Designing a minibinder against a bacterial ubiquinone biosynthesis O-methyltransferase

An exposed β-strand beside a helix poses a mixed chemical problem. The strand offers backbone groups that need well-aligned hydrogen-bond partners, while the surface around it intersperses small nonpolar patches with charged side chains that are costly to strip of water. This was the site presented by the target, a bacterial ubiquinone biosynthesis O-methyltransferase, to an 80-residue minibinder.

Target sequence: MSRFTTSLPARYFEDQYARDPDPWNFATSAYEHAKYAATLAALSRDRYAAALEVGCSIGVLTEALAARCDDVLGLDLTELALQQARARCQGLGHVRFARAQVPDEWPDGSFDLILLSEVVYFLDPGDVQRLAARVRRSLRPNGEVLLVHWTGTTHYPLSGDAAAEHFIAATGPFLHPLRQIDTDDYRLDLLAAAQQHDGQP

Starting binder sequence: RRGRERVFSPADIGLWPALMREAQRIAREDDDFDRSAARLRAFYREYRRRLRARGLDNPDAARFLIRRALLYLRQQIAAR

Here is the predicted structure of the unmutated complex.
């Protein structure tokens, strides 16, 4: 069994969705439903002005997150998944979706919540550094980042634990940890930005 | 480890940016990880000694923070 050493290419994900509209059973899995509930419960505030969800897939978590946000932008690299996400969130005027291969592509604007759910372990360590730089530029001064990662055995570039720890380290100059919750199957890490004045590094 | 929750206190949050500032300074000065790590650990031990003297030390949280700061230091040296 070989581990990927570089970030997973877009084709890996496109092939999954071409075979099955919900290849990981996000819509119907009791495990995923419980994890989405735990994700929302871990957030420190009842409401966010502008949330970014990286790796939104078919929009199941996005739809639930929308109730807590004035605006939500969901990113995924797979248009087949995004078609389902747009259909699922139809009628939610404050929810938008865009195709992006993160970290190479990143949206304009700023956010007070960035959610990285089950995405960082697909990246090699160099791409985690680039992701940290993208987050630094788009996270609002009082913003938060929530990490959610399965911690079981994989052949992805990073384990769930390594992905979370690499990201926390890379963002250390501007994010500090608030909470860490470890379960048998996944971990949640809540990080917060320090208050910053204009012109300060 | 698993099935645990950790909430970082204000004192823990104070240690973290201090470690980040020191790690950044060390990484600019020295490209050898082993020497740089030894310096960061020395700073960490002295900072914790001062926290203990004030009754503010949290050993479990501090151990997580130094591991993360050493990882950051390794990343910064590797990027040079």
């Amino acid at each position: 069994m070989s581990r990927f050493t570089t970030s997973l290419p877009a084709r890996y994900f496109e092939d999954q969705y071409a075979r099955d509209p919900d290849p990981w059973n996000f819509a119907t899995s009791a495990y995923e439903h419980a994890k989405y509930a735990a994700t929302l419960a871990a957030l420190s505030r009842d409401r966010y002005a502008a949330a970014l969800e990286v790796g939104c897939s078919i929009g199941v978590l996005t739809e639930a997150l929308a109730a807590r946000c004035d605006d939500v932008l969901g990113l995924d690299l797979t248009e087949l998944a995004l078609q389902q996400a747009r259909a699922r969130c139809q009628g939610l005027g404050h929810v938008r979706f865009a195709r992006a291969q993160v970290p190479d592509e990143w949206p304009d604007g700023s956010f007070d919540l960035i959610l990285l759910s089950e995405v960082v372990y697909f990246l090699d360590p160099g791409d985690v550094q680039r992701l940290a730089a993208r987050v630094r530029r788009s996270l609002r001064p009082n913003g938060e980042v929530l990490l959610v990662h399965w911690t079981g055995t994989t052949h992805y570039p990073l384990s769930g634990d390594a992905a979370a720890e690499h990201f926390i380290a890379a963002t250390g100059p501007f994010l500090h940890p608030l909470r860490q919750i470890d379960t048998d199957d996944y971990r949640l890490d809540l990080l917060a930005a320090a208050q910053q004045h204009d012109g300060q590094p | 480890r698993r099935g645990r929750e950790r909430v970082f206190s204000p004192a823990d949050i104070g240690l973290w940016p201090a470690l980040m500032r020191e790690a950044q300074r060390i990484a600019r000065e020295d490209d050898d990880f082993d020497r740089s790590a030894a310096r960061l650990r020395a700073f960490y031990r002295e900072y914790r000694r001062r926290l203990r003297a004030r009754g503010l030390d949290n050993p479990d949280a501090a151990r997580f923070l130094i591991r993360r700061a050493l990882l950051y230091l390794r990343q910064q040296i590797a990027a040079r």

All structures and binding effects here are a model's predictions, and none was measured.

In the starting complex, the binder's short strand paired with the target's strand at Leu178, Gln180 and Asp182. The binder's first helix lay against target residues Gly172 to Pro177, and its third against the target helix bearing Glu165, His166 and Ala169. Each mutant was made from, and compared with, the best design so far, which I call the working design.

The first change, Q75E, replaced a glutamine in the binder's third helix that hydrogen-bonded to the target's Gln129. It was predicted to be detrimental to binding. The glutamate only grazed target Gln129 and His166. A carboxylate cannot donate a hydrogen bond as an amide can and is harder to desolvate, and either could explain the loss.

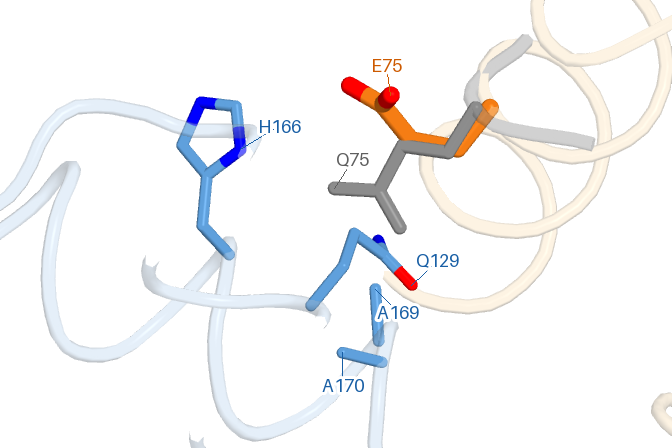
Q75E near Gln129, His166, Ala169 and Ala170, with the old side chain in gray, the new one in orange and target residues in blue. Throughout, dashed lines are the polar contacts of just the one model drawn; some don't hold up in repeat predictions, and the text doesn't count them.

R2W changed an arginine in the binder's N-terminal loop that rested against the target's Asp184. In the model, the binder was about as sticky as before. The tryptophan found no stable partner, suggesting that the original contact was worth little.

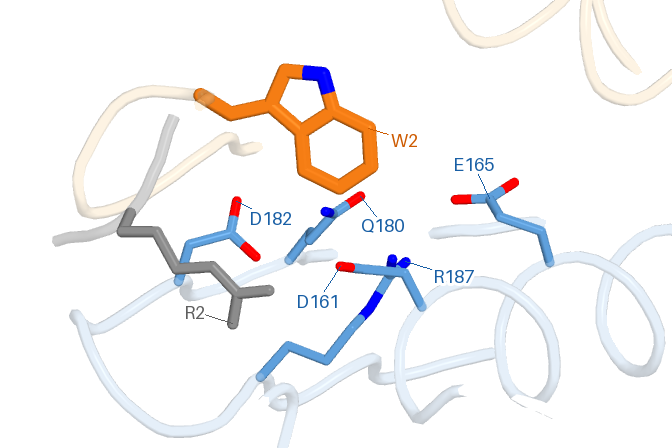
R2W, with the old binder superposed on the new pose, near target Asp161, Asp182 and Arg187.

R2A cut back the same arginine beside target Asp184. Against the working design, the computed outcome was a wash. Alanine merely brushed target Asp182 and Asp184, so this position apparently needed neither bulk nor positive charge.

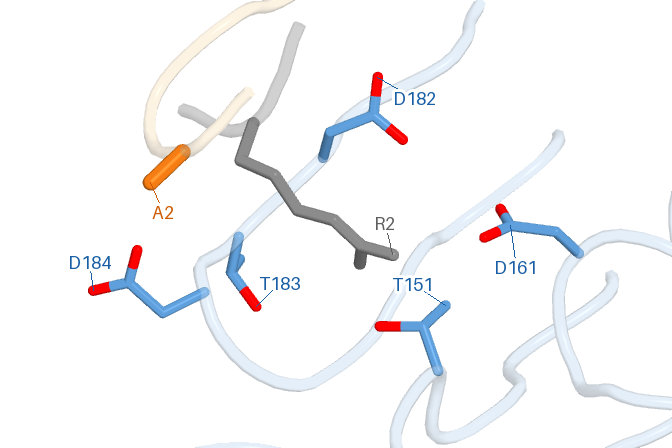
R2A beside target Asp182, Thr183 and Asp184.

E5A removed a glutamate on the binder's strand that formed a salt bridge with target Arg179 and leaned on Ile181. It seemed neutral for predicted binding. Alanine made only glancing contact with target Gln180 and Ile181. Exposed salt bridges often return little more than they cost in desolvation, which may have been true here.

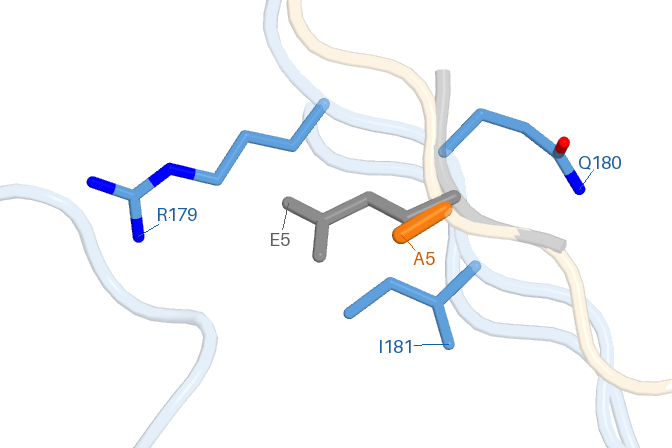
E5A opposite target Arg179, Gln180 and Ile181.

E5V/I66F replaced that same partner of target Arg179 and Ile181, along with a third-helix isoleucine that had no lasting target contact. This mutant was expected to bind more avidly, and it became the working design. Val5 packed against both target residues, and the binder's Phe8 gained contact with target Gln180, while Phe66 stayed off the interface. Valine favors β-structure and suits the nonpolar parts of those neighbors, but neither change was tried alone, so the credit cannot be divided.

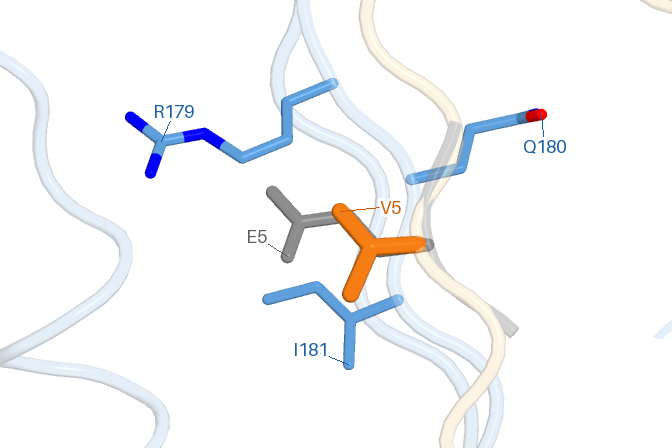
The E5V change opposite target Arg179, Gln180 and Ile181.

Q75D returned to the binder glutamine that hydrogen-bonded to target Gln129. The prediction was strongly detrimental, and the model could no longer place the binder with confidence. Aspartate shares glutamate's charge, has less reach and is a poorer helix former, which may explain the heavier penalty.

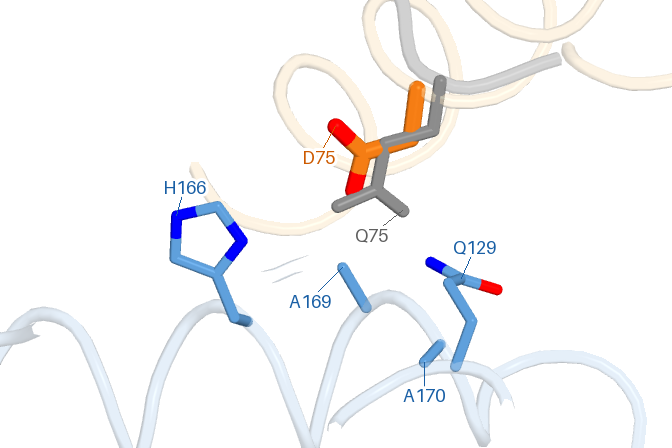
Q75D near target Gln129, His166, Ala169 and Ala170.

L70R changed a third-helix leucine that had no consistent contact with the target. It left the modelled binder neither more nor less sticky. The arginine also stayed clear of the target, presumably with room for its charge in solvent.

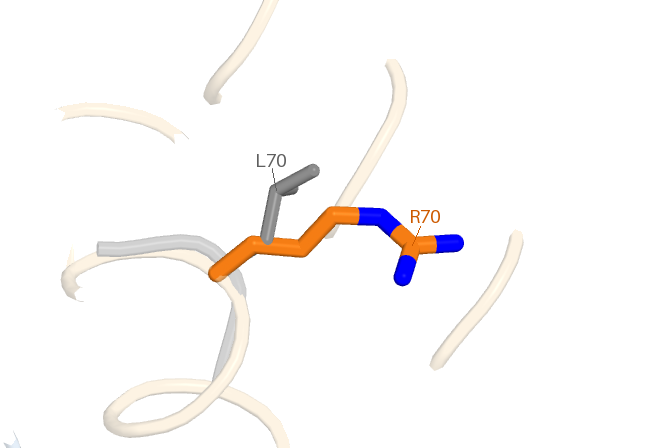
L70R, with no target residue near enough to draw.

R2E reversed the charge of binder Arg2, which in the working design lay against target Asp184 and formed a salt bridge with it. The predicted result was a loss. Glutamate scarcely reached target Asp182 and Asp184. Since alanine and tryptophan had been tolerated, repulsion from these aspartates is a likelier cause than the missing arginine.

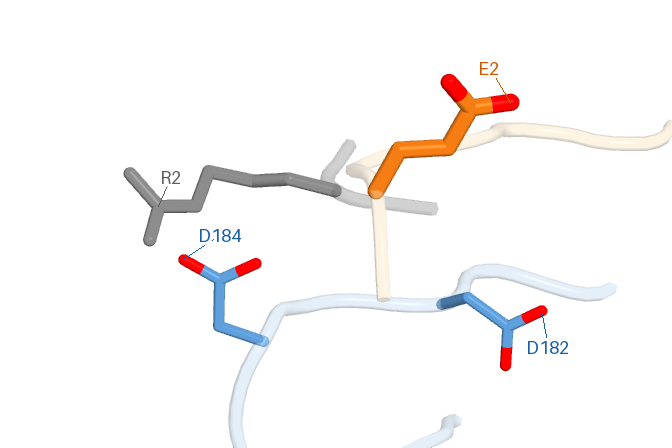
R2E beside target Asp182 and Asp184.

F8L/I13L altered two binder residues along the target's strand. Phe8 had packed against Pro177, Leu178 and Gln180, with a backbone hydrogen bond to Leu178, and Ile13 had rested on His176. The pair appeared to hurt predicted binding badly. Leu8 kept the backbone bond and the Pro177 and Leu178 contacts but lost Gln180, while Leu13 still met His176. The missing ring was a plausible cause, though this mutant could not separate the two changes.

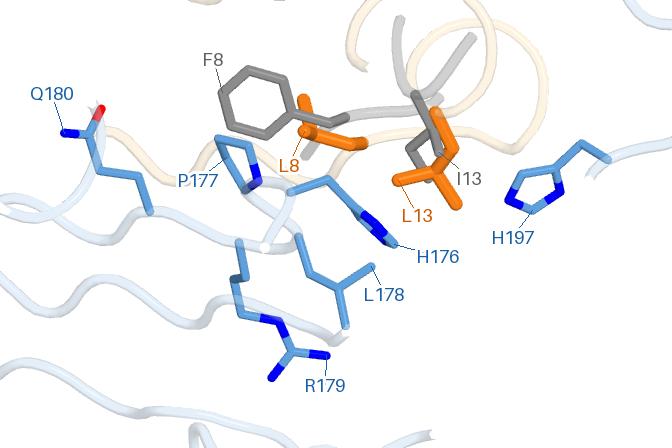
F8L/I13L along target residues His176 to Gln180.

R1D replaced the binder's first residue, an arginine that only skimmed target Asp182. The mutant was expected to bind much as before. Aspartate remained just as peripheral, while binder Arg2 picked up target Thr151 and a salt bridge to Asp161. A flexible terminus can probably rearrange around such a charge.

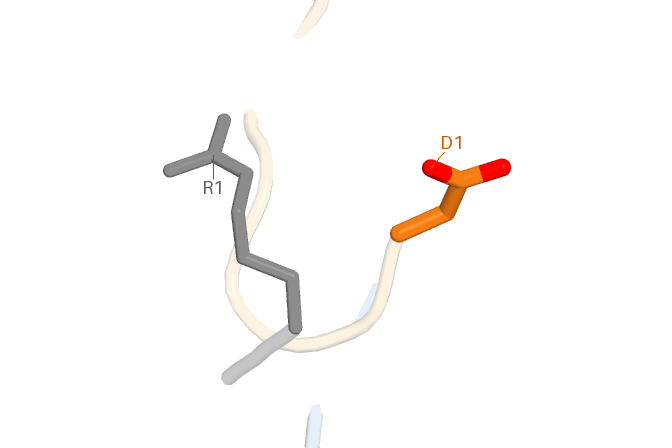
R1D, with the old binder superposed on the new pose and no target residue close enough to show.

E22L changed a glutamate in the binder's first helix that made no steady contact with the target. It was computed to be beneficial and was carried forward. Leu22 did not engage the target either, but binder Val7 now packed against target Arg179, and binder Gln24 took over from Met20 at target Pro173. Leucine may have stabilized the helix or adjusted its seating, although the contacts do not establish why it helped.

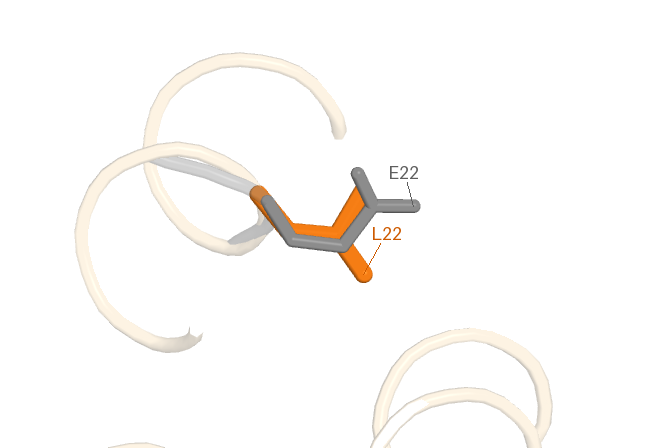
E22L, with no target residue in drawing range.

R2M/R4E replaced two binder arginines that were then hydrogen-bonding through their backbones, Arg2 to target Asp184 and Arg4 to the backbone of Asp182. The binder became far less sticky in the prediction, with no reliable docking arrangement. I suspect the new carboxylate near the target's aspartates, since position 2 had accepted other uncharged residues, but R4E was never tested separately.

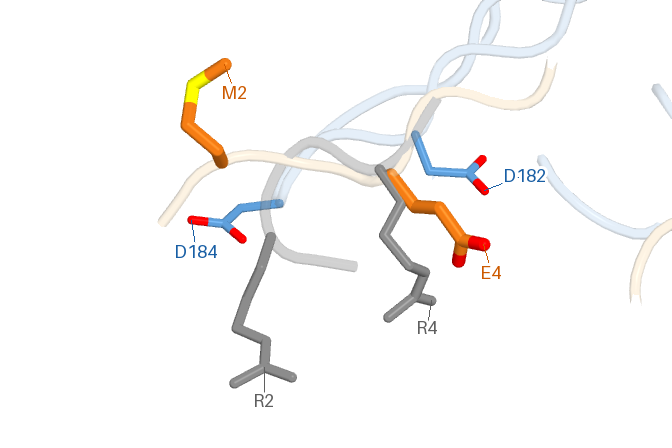
R2M/R4E near target Asp182 and Asp184.

F8L was then made alone, removing the ring that lay across target Pro177, Leu178 and Gln180. Relative to the working design, the computed outcome was a large loss. No convincing complex emerged, so this change could do severe damage without I13L. Leucine is also hydrophobic, which suggests that the breadth and flatness of phenylalanine were what mattered.

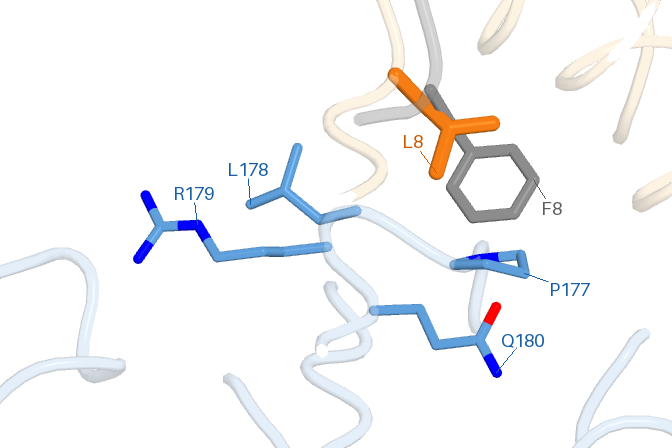
F8L against target Pro177, Leu178, Arg179 and Gln180.

M20E/R68F changed binder Met20, which sat on target Gly172, and binder Arg68, which packed against target Glu165 and Ile168. Together they seemed to hurt predicted binding greatly, leaving the binder's placement uncertain. A carboxylate would be poorly accommodated against glycine, and a rigid ring might crowd the target helix, but either or both could have been responsible.

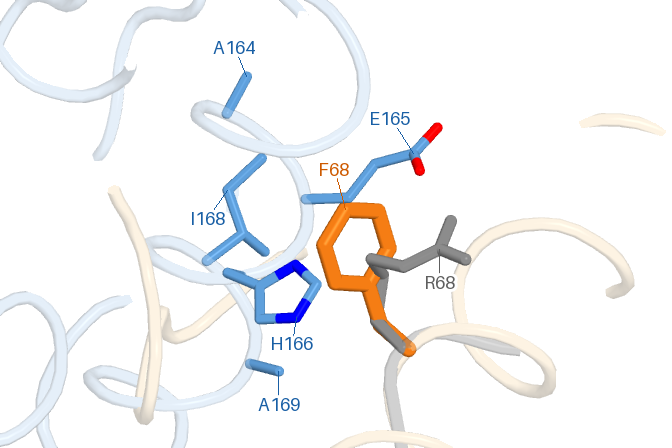
The R68F change, with the mutant superposed on the earlier design's pose, near target Glu165, Ile168 and Ala169.

M20S shortened the binder methionine covering target Gly172. The mutant was expected to bind far less avidly. Serine still touched Gly172 and even hydrogen-bonded to its backbone, but binder Trp16 lost its own bond to that backbone, and binder Arg6 and Phe8 lost side-chain interactions with target Gln180. Glycine leaves room for a long nonpolar partner, and a small polar residue probably could not fill it.

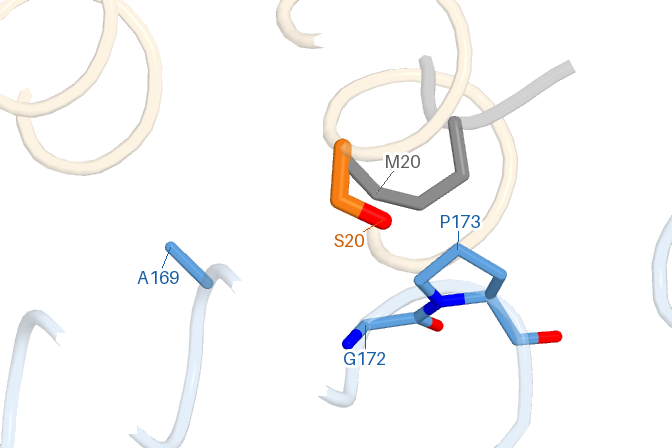
M20S beside target Ala169, Gly172 and Pro173.

L71R replaced a third-helix leucine nestled against target His166 and Ala169. It was predicted to be severely detrimental, and no dependable binding mode was found. Unlike its neighbor at position 70, this residue faced the target, so arginine would probably have had to bury its charge against an alanine methyl group.

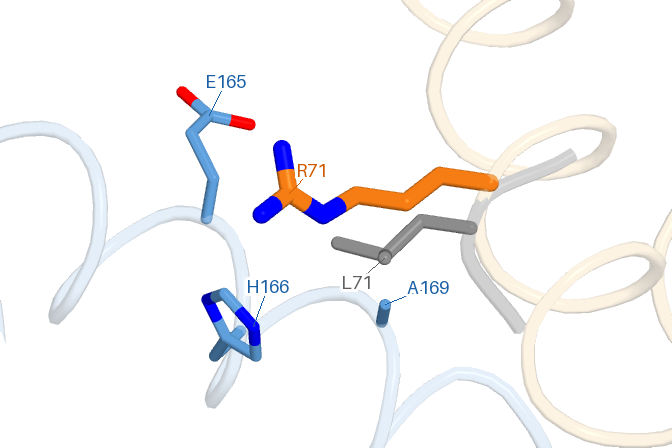
L71R facing target Glu165, His166 and Ala169.

S36L changed a serine in the binder's second helix that had no persistent target contact. It made the modelled binder stickier and joined the working design. Leu36 remained away from the target, yet binder Met20 regained target Pro173, and binder Gln75 packed against target Gln129 and hydrogen-bonded to the backbone of His166. Leucine forms helices more readily than serine and may have firmed up the bundle, an indirect effect that the contacts cannot confirm.

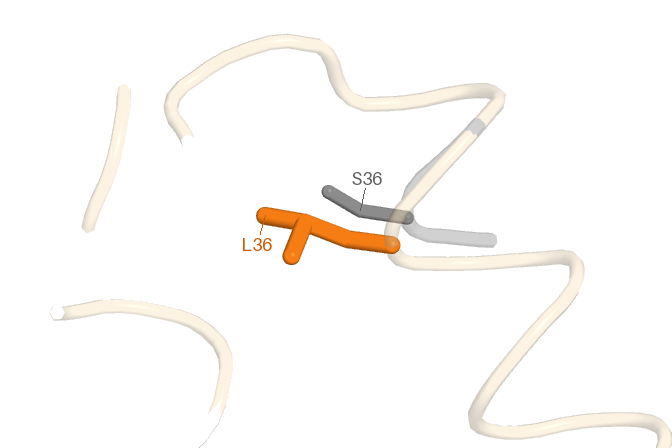
S36L, with no target residue nearby to draw.

R68L replaced the binder arginine lying against target Glu165 and Ile168. The predicted outcome was a gain, and the change was kept. Leu68 packed against target Glu165 and Ala169, while the adjacent binder Arg67 formed a salt bridge with Glu165. This looked like a useful division of labor, with a compact hydrophobe covering the helix surface and its neighbor pairing with the charge.

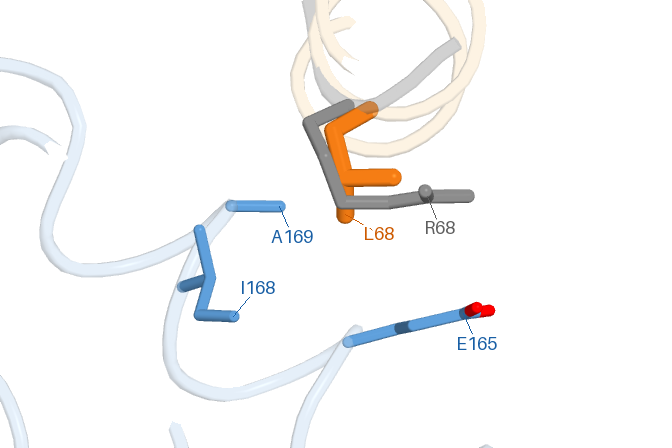
R68L against target Glu165, Ile168 and Ala169.

That mutant was the best design overall, carrying E5V/E22L/S36L/I66F/R68L. Its interface was modelled with confidence, and its predicted binding was far better than that of the starting design.

Final binder sequence: RRGRVRVFSPADIGLWPALMRLAQRIAREDDDFDRLAARLRAFYREYRRRLRARGLDNPDAARFLFRLALLYLRQQIAAR

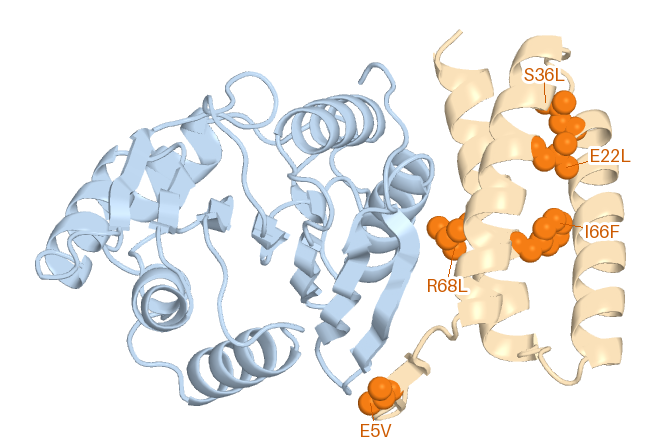
The final complex, with the target in pale blue, the binder in pale orange and side chains that differ from the start as orange spheres.

For this target, the predictions favor a binder that pairs its backbone with Leu178, Gln180 and Asp182 and surrounds that strand with well-fitted nonpolar side chains. On the binder, that means phenylalanine at position 8 over target Pro177 to Gln180, a long hydrophobe such as methionine at 20 over Gly172, and leucines at 68 and 71 around Ala169. They also favor a neutral amide at 75, reaching target Gln129 and the nearby helix backbone. Binder Trp16 and Tyr72 remained against the target in the final model, though neither was varied.

Binder position 5 did not need its salt bridge, and valine there was part of an improved pair. Leucines at 22 and 36 helped predicted binding from outside the interface, while positions 1 and 70 accepted the changes tried. The predictions argue against acidic residues at 75, at 2 and possibly at 4, against arginine at 71, and against shrinking the side chains at 8 or 20.